The starting design was an 88-residue minibinder, lying strand to strand against its target, a DUF4430 domain-containing protein from Clostridia.

The target sequence: MDRKKTLGFAALFIVAVIAADYLQNGREMSVYNSRSLTAGAIKQEHLIVVVNRLYIPDKMDCAREIVRKCRENDFSNIRFSYDYGIPNELHAAIYLSEHDVKRGKPVFTLSYTVKGGTLTDYNIVDNPQEFELVIE

The starting binder: GLVIVTQNERDEDDKNIRITGEYEGDAPDFPKPLNGVATEEDIEDFLDQFLALAEPDADIPIIVEADDDELAERARRLARAALRRARQ

Here is the predicted structure of the unmutated complex.
Amino acid sequence: MDRKKTLGFAALFIVAVIAADYLQNGREMSVYNSRSLTAGAIKQEHLIVVVNRLYIPDKMDCAREIVRKCRENDFSNIRFSYDYGIPNELHAAIYLSEHDVKRGKPVFTLSYTVKGGTLTDYNIVDNPQEFELVIE
Amino acid sequence: GLVIVTQNERDEDDKNIRITGEYEGDAPDFPKPLNGVATEEDIEDFLDQFLALAEPDADIPIIVEADDDELAERARRLARAALRRARQ
Repeated sequence: MDRKKTLGFAALFIVAVIAADYLQNGREMSVYNSRSLTAGAIKQEHLIVVVNRLYIPDKMDCAREIVRKCRENDFSNIRFSYDYGIPNELHAAIYLSEHDVKRGKPVFTLSYTVKGGTLTDYNIVDNPQEFELVIE
Repeated sequence: GLVIVTQNERDEDDKNIRITGEYEGDAPDFPKPLNGVATEEDIEDFLDQFLALAEPDADIPIIVEADDDELAERARRLARAALRRARQ
């Protein structure tokens, strides 16, 4: 292999590494859409979340980060209004990209609900120790 | 009991649309999954599903908010049309 082909392959590899790093680590996750329901003591939040990554190495860590962003209202592209009450149920479907949302196949789903039921005074912000996080 | 449902969507320009409705009744199952970029057809489908949960002659306030006035007015037009369909 001559020097020009070797340099070309090396340059291509460096570009590929930079691109892969950006695609995996350089984009923020976002809320694609959401639906909230308030009915008496029930306050549910349903999300479609796009992580904007090539893959999710640890689904539970990803789920915990999504829960944290909901608890702290820390998504960059949406701010939840808690004027109707802070949620006591959180449900999300998680996708790698917006393209995958249109295909309808999430990587996983999560539920963040009160241990033993949702008809309590607890909420996701004030009482995180009373909630359990389940992924499927 | 009193049920409040808020749907947040994004249009093609990544602008938020928020539609809130209130009705007296049972908590809904969410029969249509949240997916896709919100088109006028998606908004109409949501509104038709939402209004089908309420009693036909109930007074149903629908509040529309959006990132700009033109988008909000388009969404309000769709909400009024959906309400007329439900009242027939």

The binder's first strand paired its backbone at I4, T6 and N8 with target T38, S36 and S34. Binder V5, Q7, F30, L34 and F46 gathered around target R35, while binder R10 formed a salt bridge with target E98. All structures and binding effects here were inferred by computation, not observed in an experiment.

## Candidate 1: P33D

Binder P33 sat in a loop with no lasting target contact. With P33D, the predicted hold on the target tightened, and this candidate became the incumbent, the design to beat.

The aspartate made no lasting contact either, so perhaps it acted by letting the loop settle differently. Elsewhere, binder N16 and R18 gained hydrogen bonds to target N77 and S81, while binder Q7 lost its bond to target S34 and binder F46 left target R35.

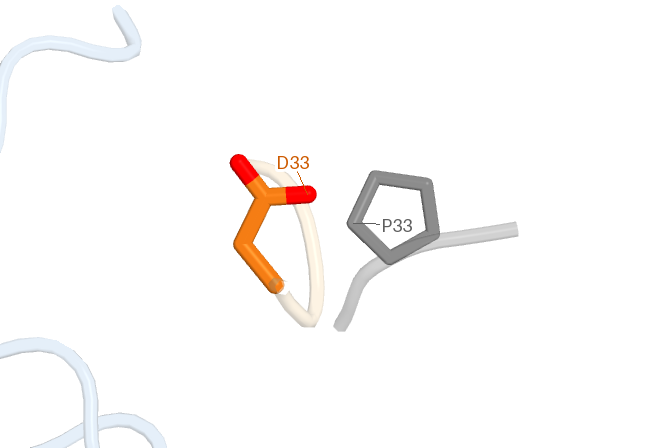
P33D in close-up, with the old side chain gray and the new one orange; target residues, blue in other close-ups, are too distant to appear. The close-ups each come from a single predicted structure, whose polar contacts are dashed; the description keeps to bonds found in a majority of the models.

## Candidate 2: L2Y/N8F/F30V/G36R

Binder N8 paired with target S34 and touched I78, and binder F30 lay against target R35, L37 and H46. L2 and G36 only grazed the target. Per the model, binding fell far below the incumbent's.

No reliable pose emerged. Shrinking F30 may have uncovered R35, but any of the four substitutions could have contributed.

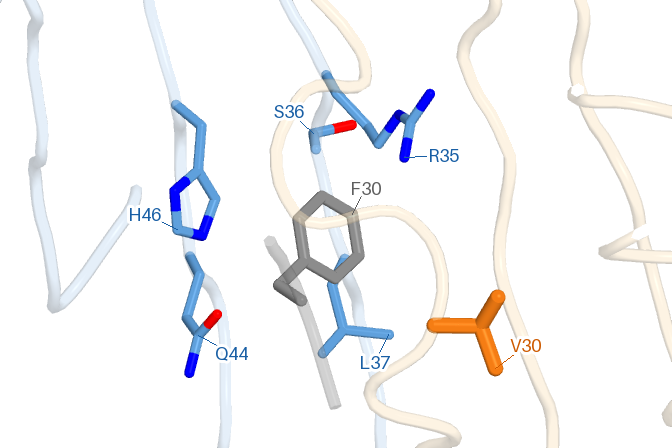
F30V, with target R35, L37 and H46.

## Candidate 3: E9D

This substitution shortened a first-strand side chain that touched and hydrogen-bonded to target N33. In the prediction, E9D seemed to diminish affinity sharply.

The binder could not be placed with confidence. Aspartate generally suits strands poorly, so it may have unsettled the pairing.

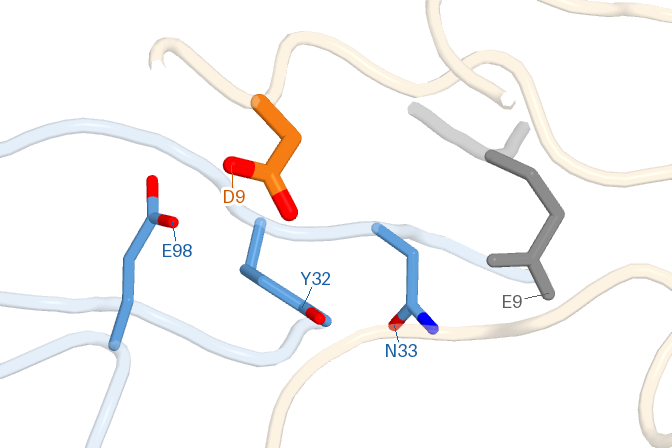
E9D, with target Y32, N33 and E98.

## Candidate 4: L34P

In the incumbent, L34 reached from a loop to target R35, H46 and I48. The computed verdict on L34P was a binder likely far looser than the incumbent.

Its pose was uncertain. Proline lacks leucine's reach and constrains the backbone, either of which could have spoiled the fit.

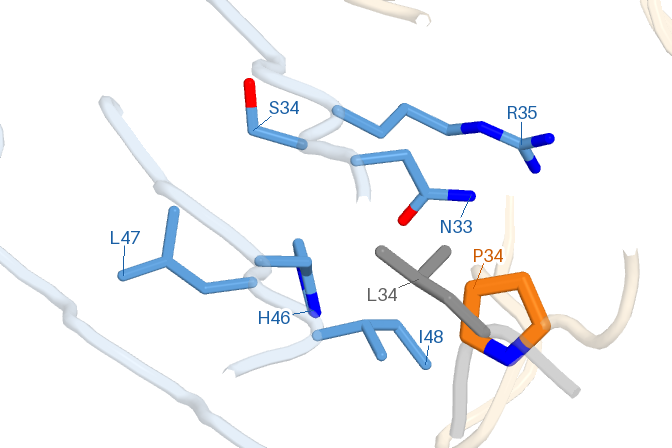
L34P, with target R35, H46 and I48.

## Candidate 5: T20Y

T20, on the binder's second strand, rested against target Y84. With T20Y, the predicted hold loosened greatly.

There were no dependable new contacts to inspect, though a bulky ring might have crowded Y84.

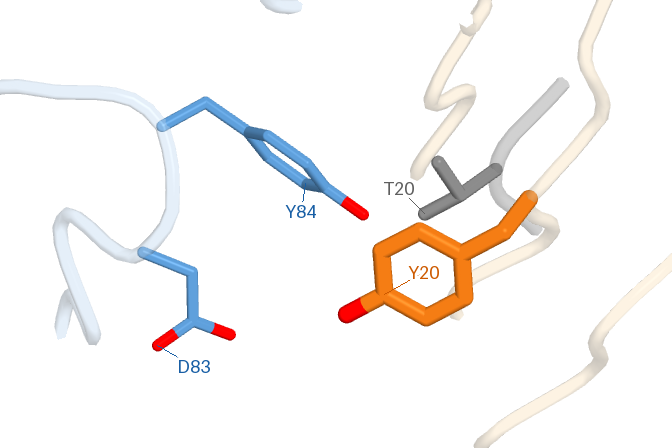
T20Y, with target D83 and Y84.

## Candidate 6: V5R/N8D/F30L/L34E

Binder V5, F30 and L34 all leaned on target R35, and binder N8 paired with target S34. Modelled binding moved steeply downward from the incumbent.

No convincing complex formed. Placing charges where nonpolar side chains had packed was plausibly costly, although no single substitution was isolated.

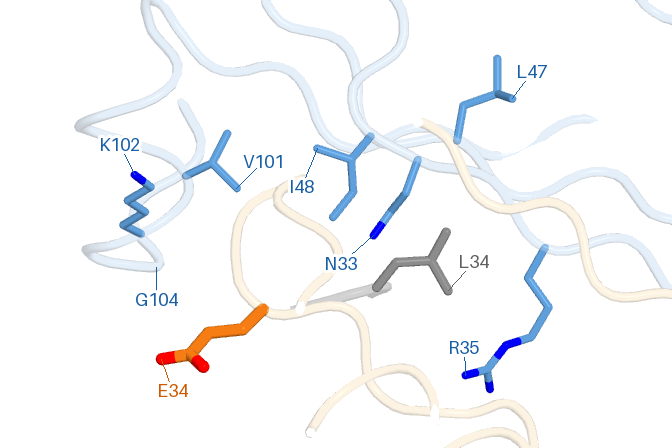
L34E, with target R35, I48 and K102.

## Candidate 7: D14G/Y23K/L34V/A75V

Binder D14 sat near the like charge of target E98, and binder L34 covered target R35, H46 and I48. Y23, in the second strand, and A75, in the second helix, had no regular target partners. Together, the substitutions seemed to diminish predicted affinity severely.

The pose was unresolved. Any relief of repulsion was apparently outweighed, perhaps by valine's shorter reach or by glycine weakening a strand.

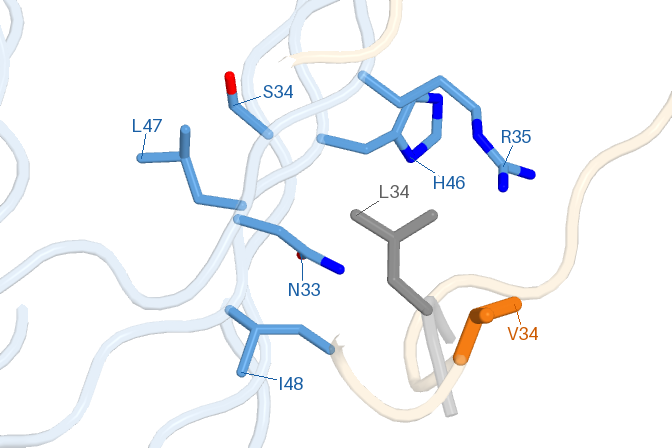
L34V, with target R35, H46 and I48.

## Candidate 8: I4H/E22Q/A38R

Binder I4 paired with target T38 and leaned on target Y84, which binder E22 just brushed. Loop residue A38 had no steady partner. The forecast was a binder likely on par with the incumbent, which stayed.

H4 kept both contacts, suggesting that this position could accept a polar side chain, and Q22 drifted off the target. Binder R38 lay against and hydrogen-bonded to target Y32. Binder R10 traded its salt bridge for a bond to target N77, and the bonds from binder N16 and R18 disappeared, so gains and losses may have cancelled.

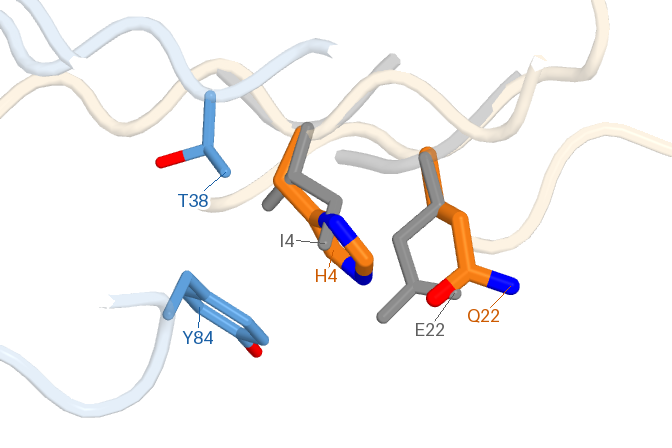
I4H and E22Q, with target T38 and Y84.

## Candidate 9: R10L/R18A/T20I

Besides bridging to target E98, binder R10 lay on Y32 and bonded to the backbone of V31 and Y32. Binder R18 bonded to target S81, and binder T20 touched target Y84. With these substitutions, the computed hold slackened drastically.

No trustworthy pose remained. Leucine could not supply R10's charge, a reasonable suspect among the three changes.

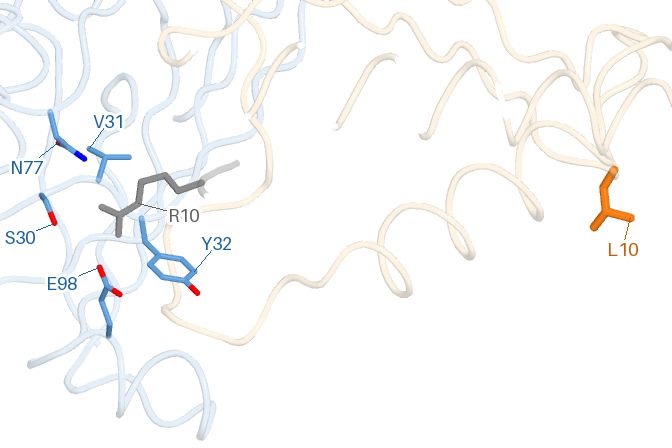
R10L, with target V31, Y32 and E98.

## Candidate 10: I4V/R18L/F30W/L34V

Binder I4 met target T38 and Y84, binder R18 reached target S81, and binder F30 and L34 shared target R35 and H46. Per the model, binding moved downward relative to the incumbent.

The placement was doubtful. Enlarging one loop side chain while shrinking the other may have upset the fit around R35.

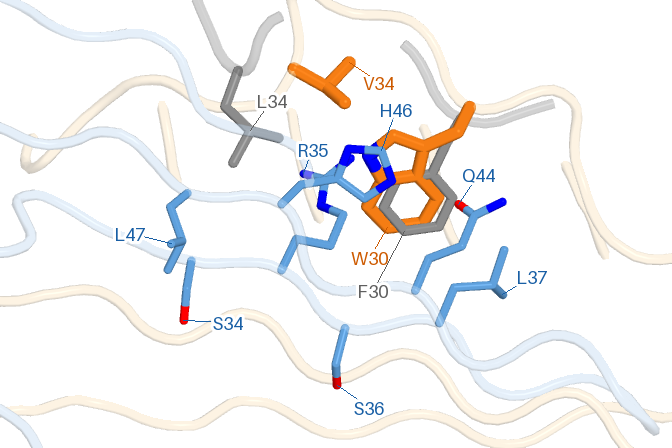
L34V and F30W, with target R35, L37 and H46.

## Candidate 11: V5I

V5, on the binder's pairing strand, pressed against target R35. V5I seemed to cut modelled affinity heavily.

With no firm pose, contacts could not explain the result. There may simply have been no room for an extra carbon.

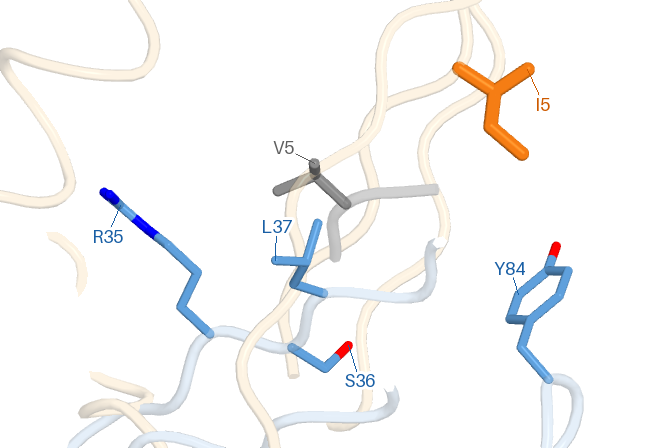
V5I, with target R35, S36 and L37.

## Candidate 12: P31S

Binder loop residue P31 only skimmed target R35. The prediction for P31S was a binder likely much looser than the incumbent.

The complex was poorly defined. So faint a contact hardly explained the loss; proline's rigidity may have positioned neighboring F30.

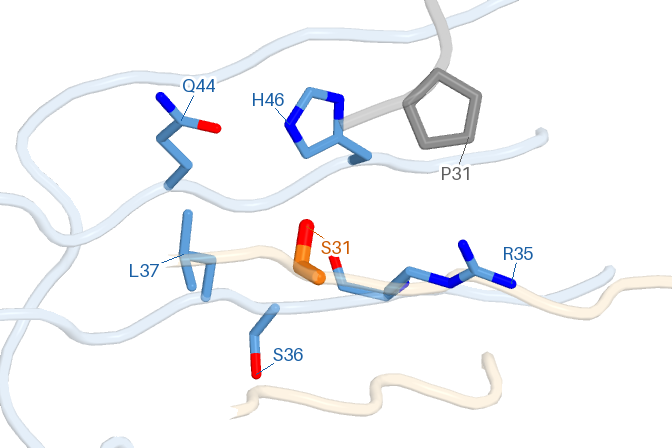
P31S, with target R35, L37 and H46.

## Candidate 13: E22D

E22, on the binder's second strand, made glancing contact with target Y84. With E22D, the expected hold became far weaker.

No secure pose was found, and the old contact offered little explanation. As with E9D, aspartate may have disturbed a strand.

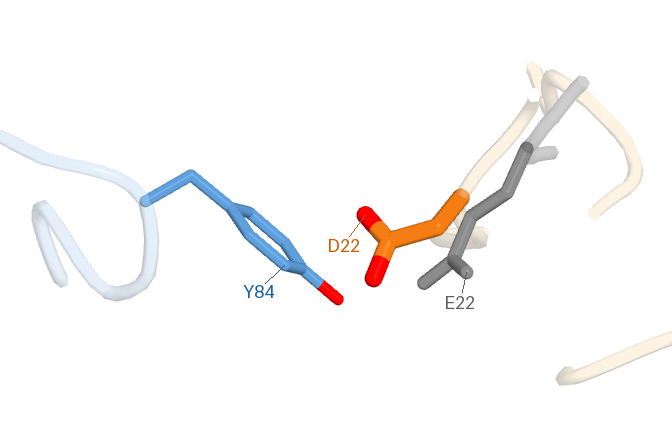
E22D, with target Y84.

## Candidate 14: L2H/I4T/L53G

Binder L2 grazed target T38, A39 and G40, and binder I4 met target T38 and Y84. L53, in the first helix, had no persistent target contact. Modelled binding moved far upward, and all three substitutions were carried forward.

The pose shifted. H2 still grazed the same patch, G53 stayed out of contact, and T4 kept its backbone pairing but left Y84. Binder N16, R18 and T20 also let go. In exchange, binder D14 formed a salt bridge with target K102, while binder L34 and the backbone of N35 engaged target N33. The reseating probably mattered, but no one substitution could claim it.

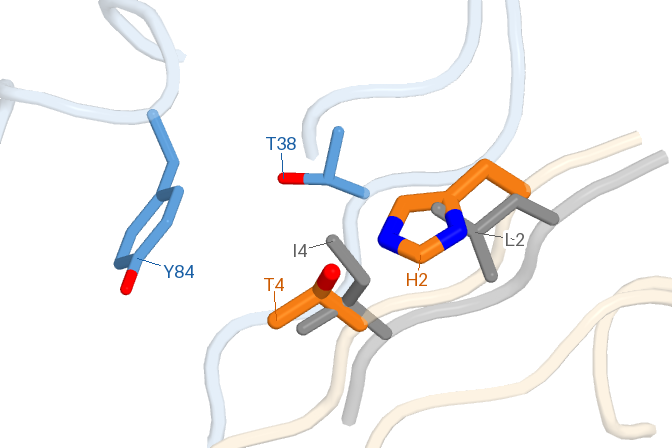
I4T and L2H, with target T38 and Y84.

## Candidate 15: H2I/T4L/L34V

In the new incumbent, H2 skimmed the target and T4 paired with target T38. Binder L34 now nestled among target N33, S34, R35, H46, L47 and I48. The substitutions seemed to diminish computed affinity dramatically.

The binder had no clear placement. Valine may have underfilled the L34 site, although L34V had never been tested alone.

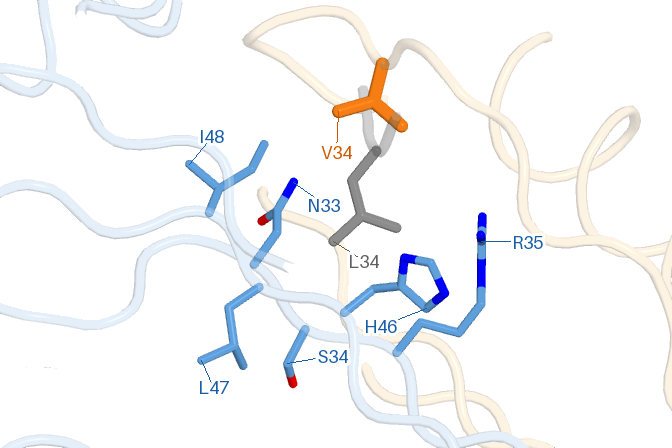
L34V, with target N33, R35, H46 and I48.

## Candidate 16: H2L/E9F/K32D/N35P

Binder H2 lightly touched the target around A39, as binder E9 now did at target Y32 and N33. The backbones of binder K32 and N35 bonded to target H46 and N33, respectively. The computed verdict was a binder likely tighter than the incumbent, which it replaced.

L2, F9 and D32 made only glancing contacts, and P35 kept the bond to N33. Binder R10 gained a bond to the backbone of target Y32, while binder D14 lost its salt bridge. Proline might have stiffened the loop usefully, but the contacts did not settle the cause.

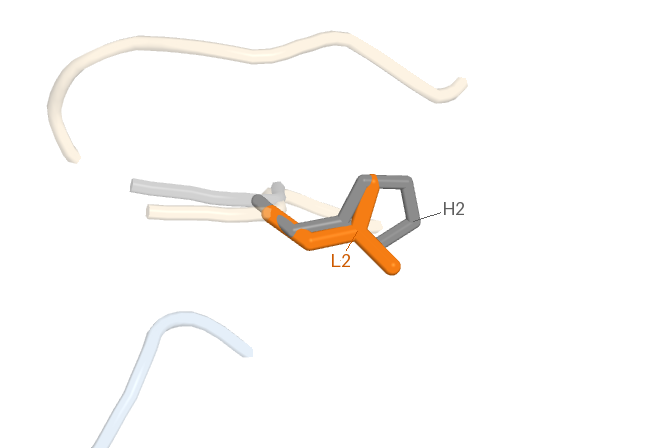
H2L, with no target residue near enough to be drawn.

## Candidate 17: E12W

Binder E12 occupied a loop without a steady target partner. With E12W, the predicted hold was essentially unchanged, and the incumbent stayed.

The tryptophan lay against target K102, and binder D14 regained its salt bridge to that lysine. Such contacts may have been too exposed to water to add much.

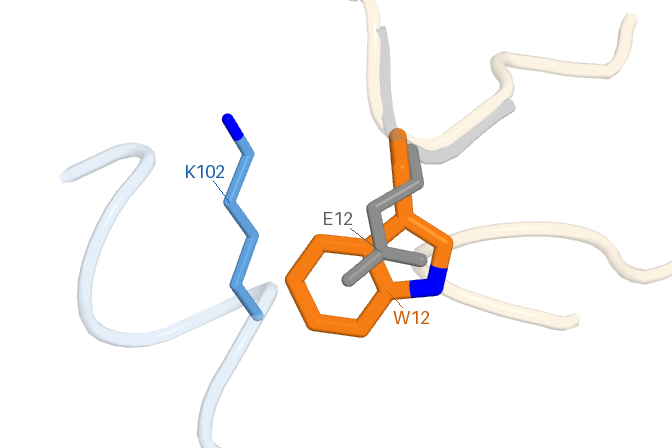
E12W, with target K102.

## What the predictions favored

The best design was candidate 16, carrying I4T/E9F/K32D/P33D/N35P/L53G, and it was predicted to bind far better than the start, with a confidently modelled interface.

Its sequence: GLVTVTQNFRDEDDKNIRITGEYEGDAPDFPDDLPGVATEEDIEDFLDQFLAGAEPDADIPIIVEADDDELAERARRLARAALRRARQ

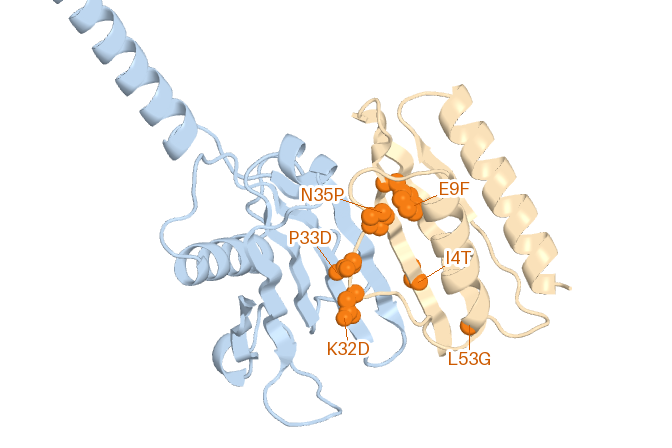
The whole final complex, with the target pale blue, the binder pale orange and side chains that differ from the start as orange spheres.

The predictions favored a binder strand pairing through positions 4, 6 and 8 with target T38, S36 and S34, where position 4 could be polar. Around target R35 they favored closely fitted nonpolar side chains: a small valine at 5, phenylalanine at 30, and leucine at 34 reaching to target H46, L47 and I48. Binder P28 and V37 added packing against target L37 and K102, and arginine at 10 engaged target Y32 and E98. The binder's loop also offered backbone hydrogen bonds, from P31 to target R35 and from P35 and G36 to target N33.

They disfavored aspartate at binder strand positions 9 and 22, extra bulk at 5 or 20, serine at 31 and proline at 34. Other replacements of L34, and those of N8, R10 and F30, also fared poorly, though only in combinations. Preserving strand pairing and the fit around R35 appeared to matter more for predicted binding than adding contacts at the rim.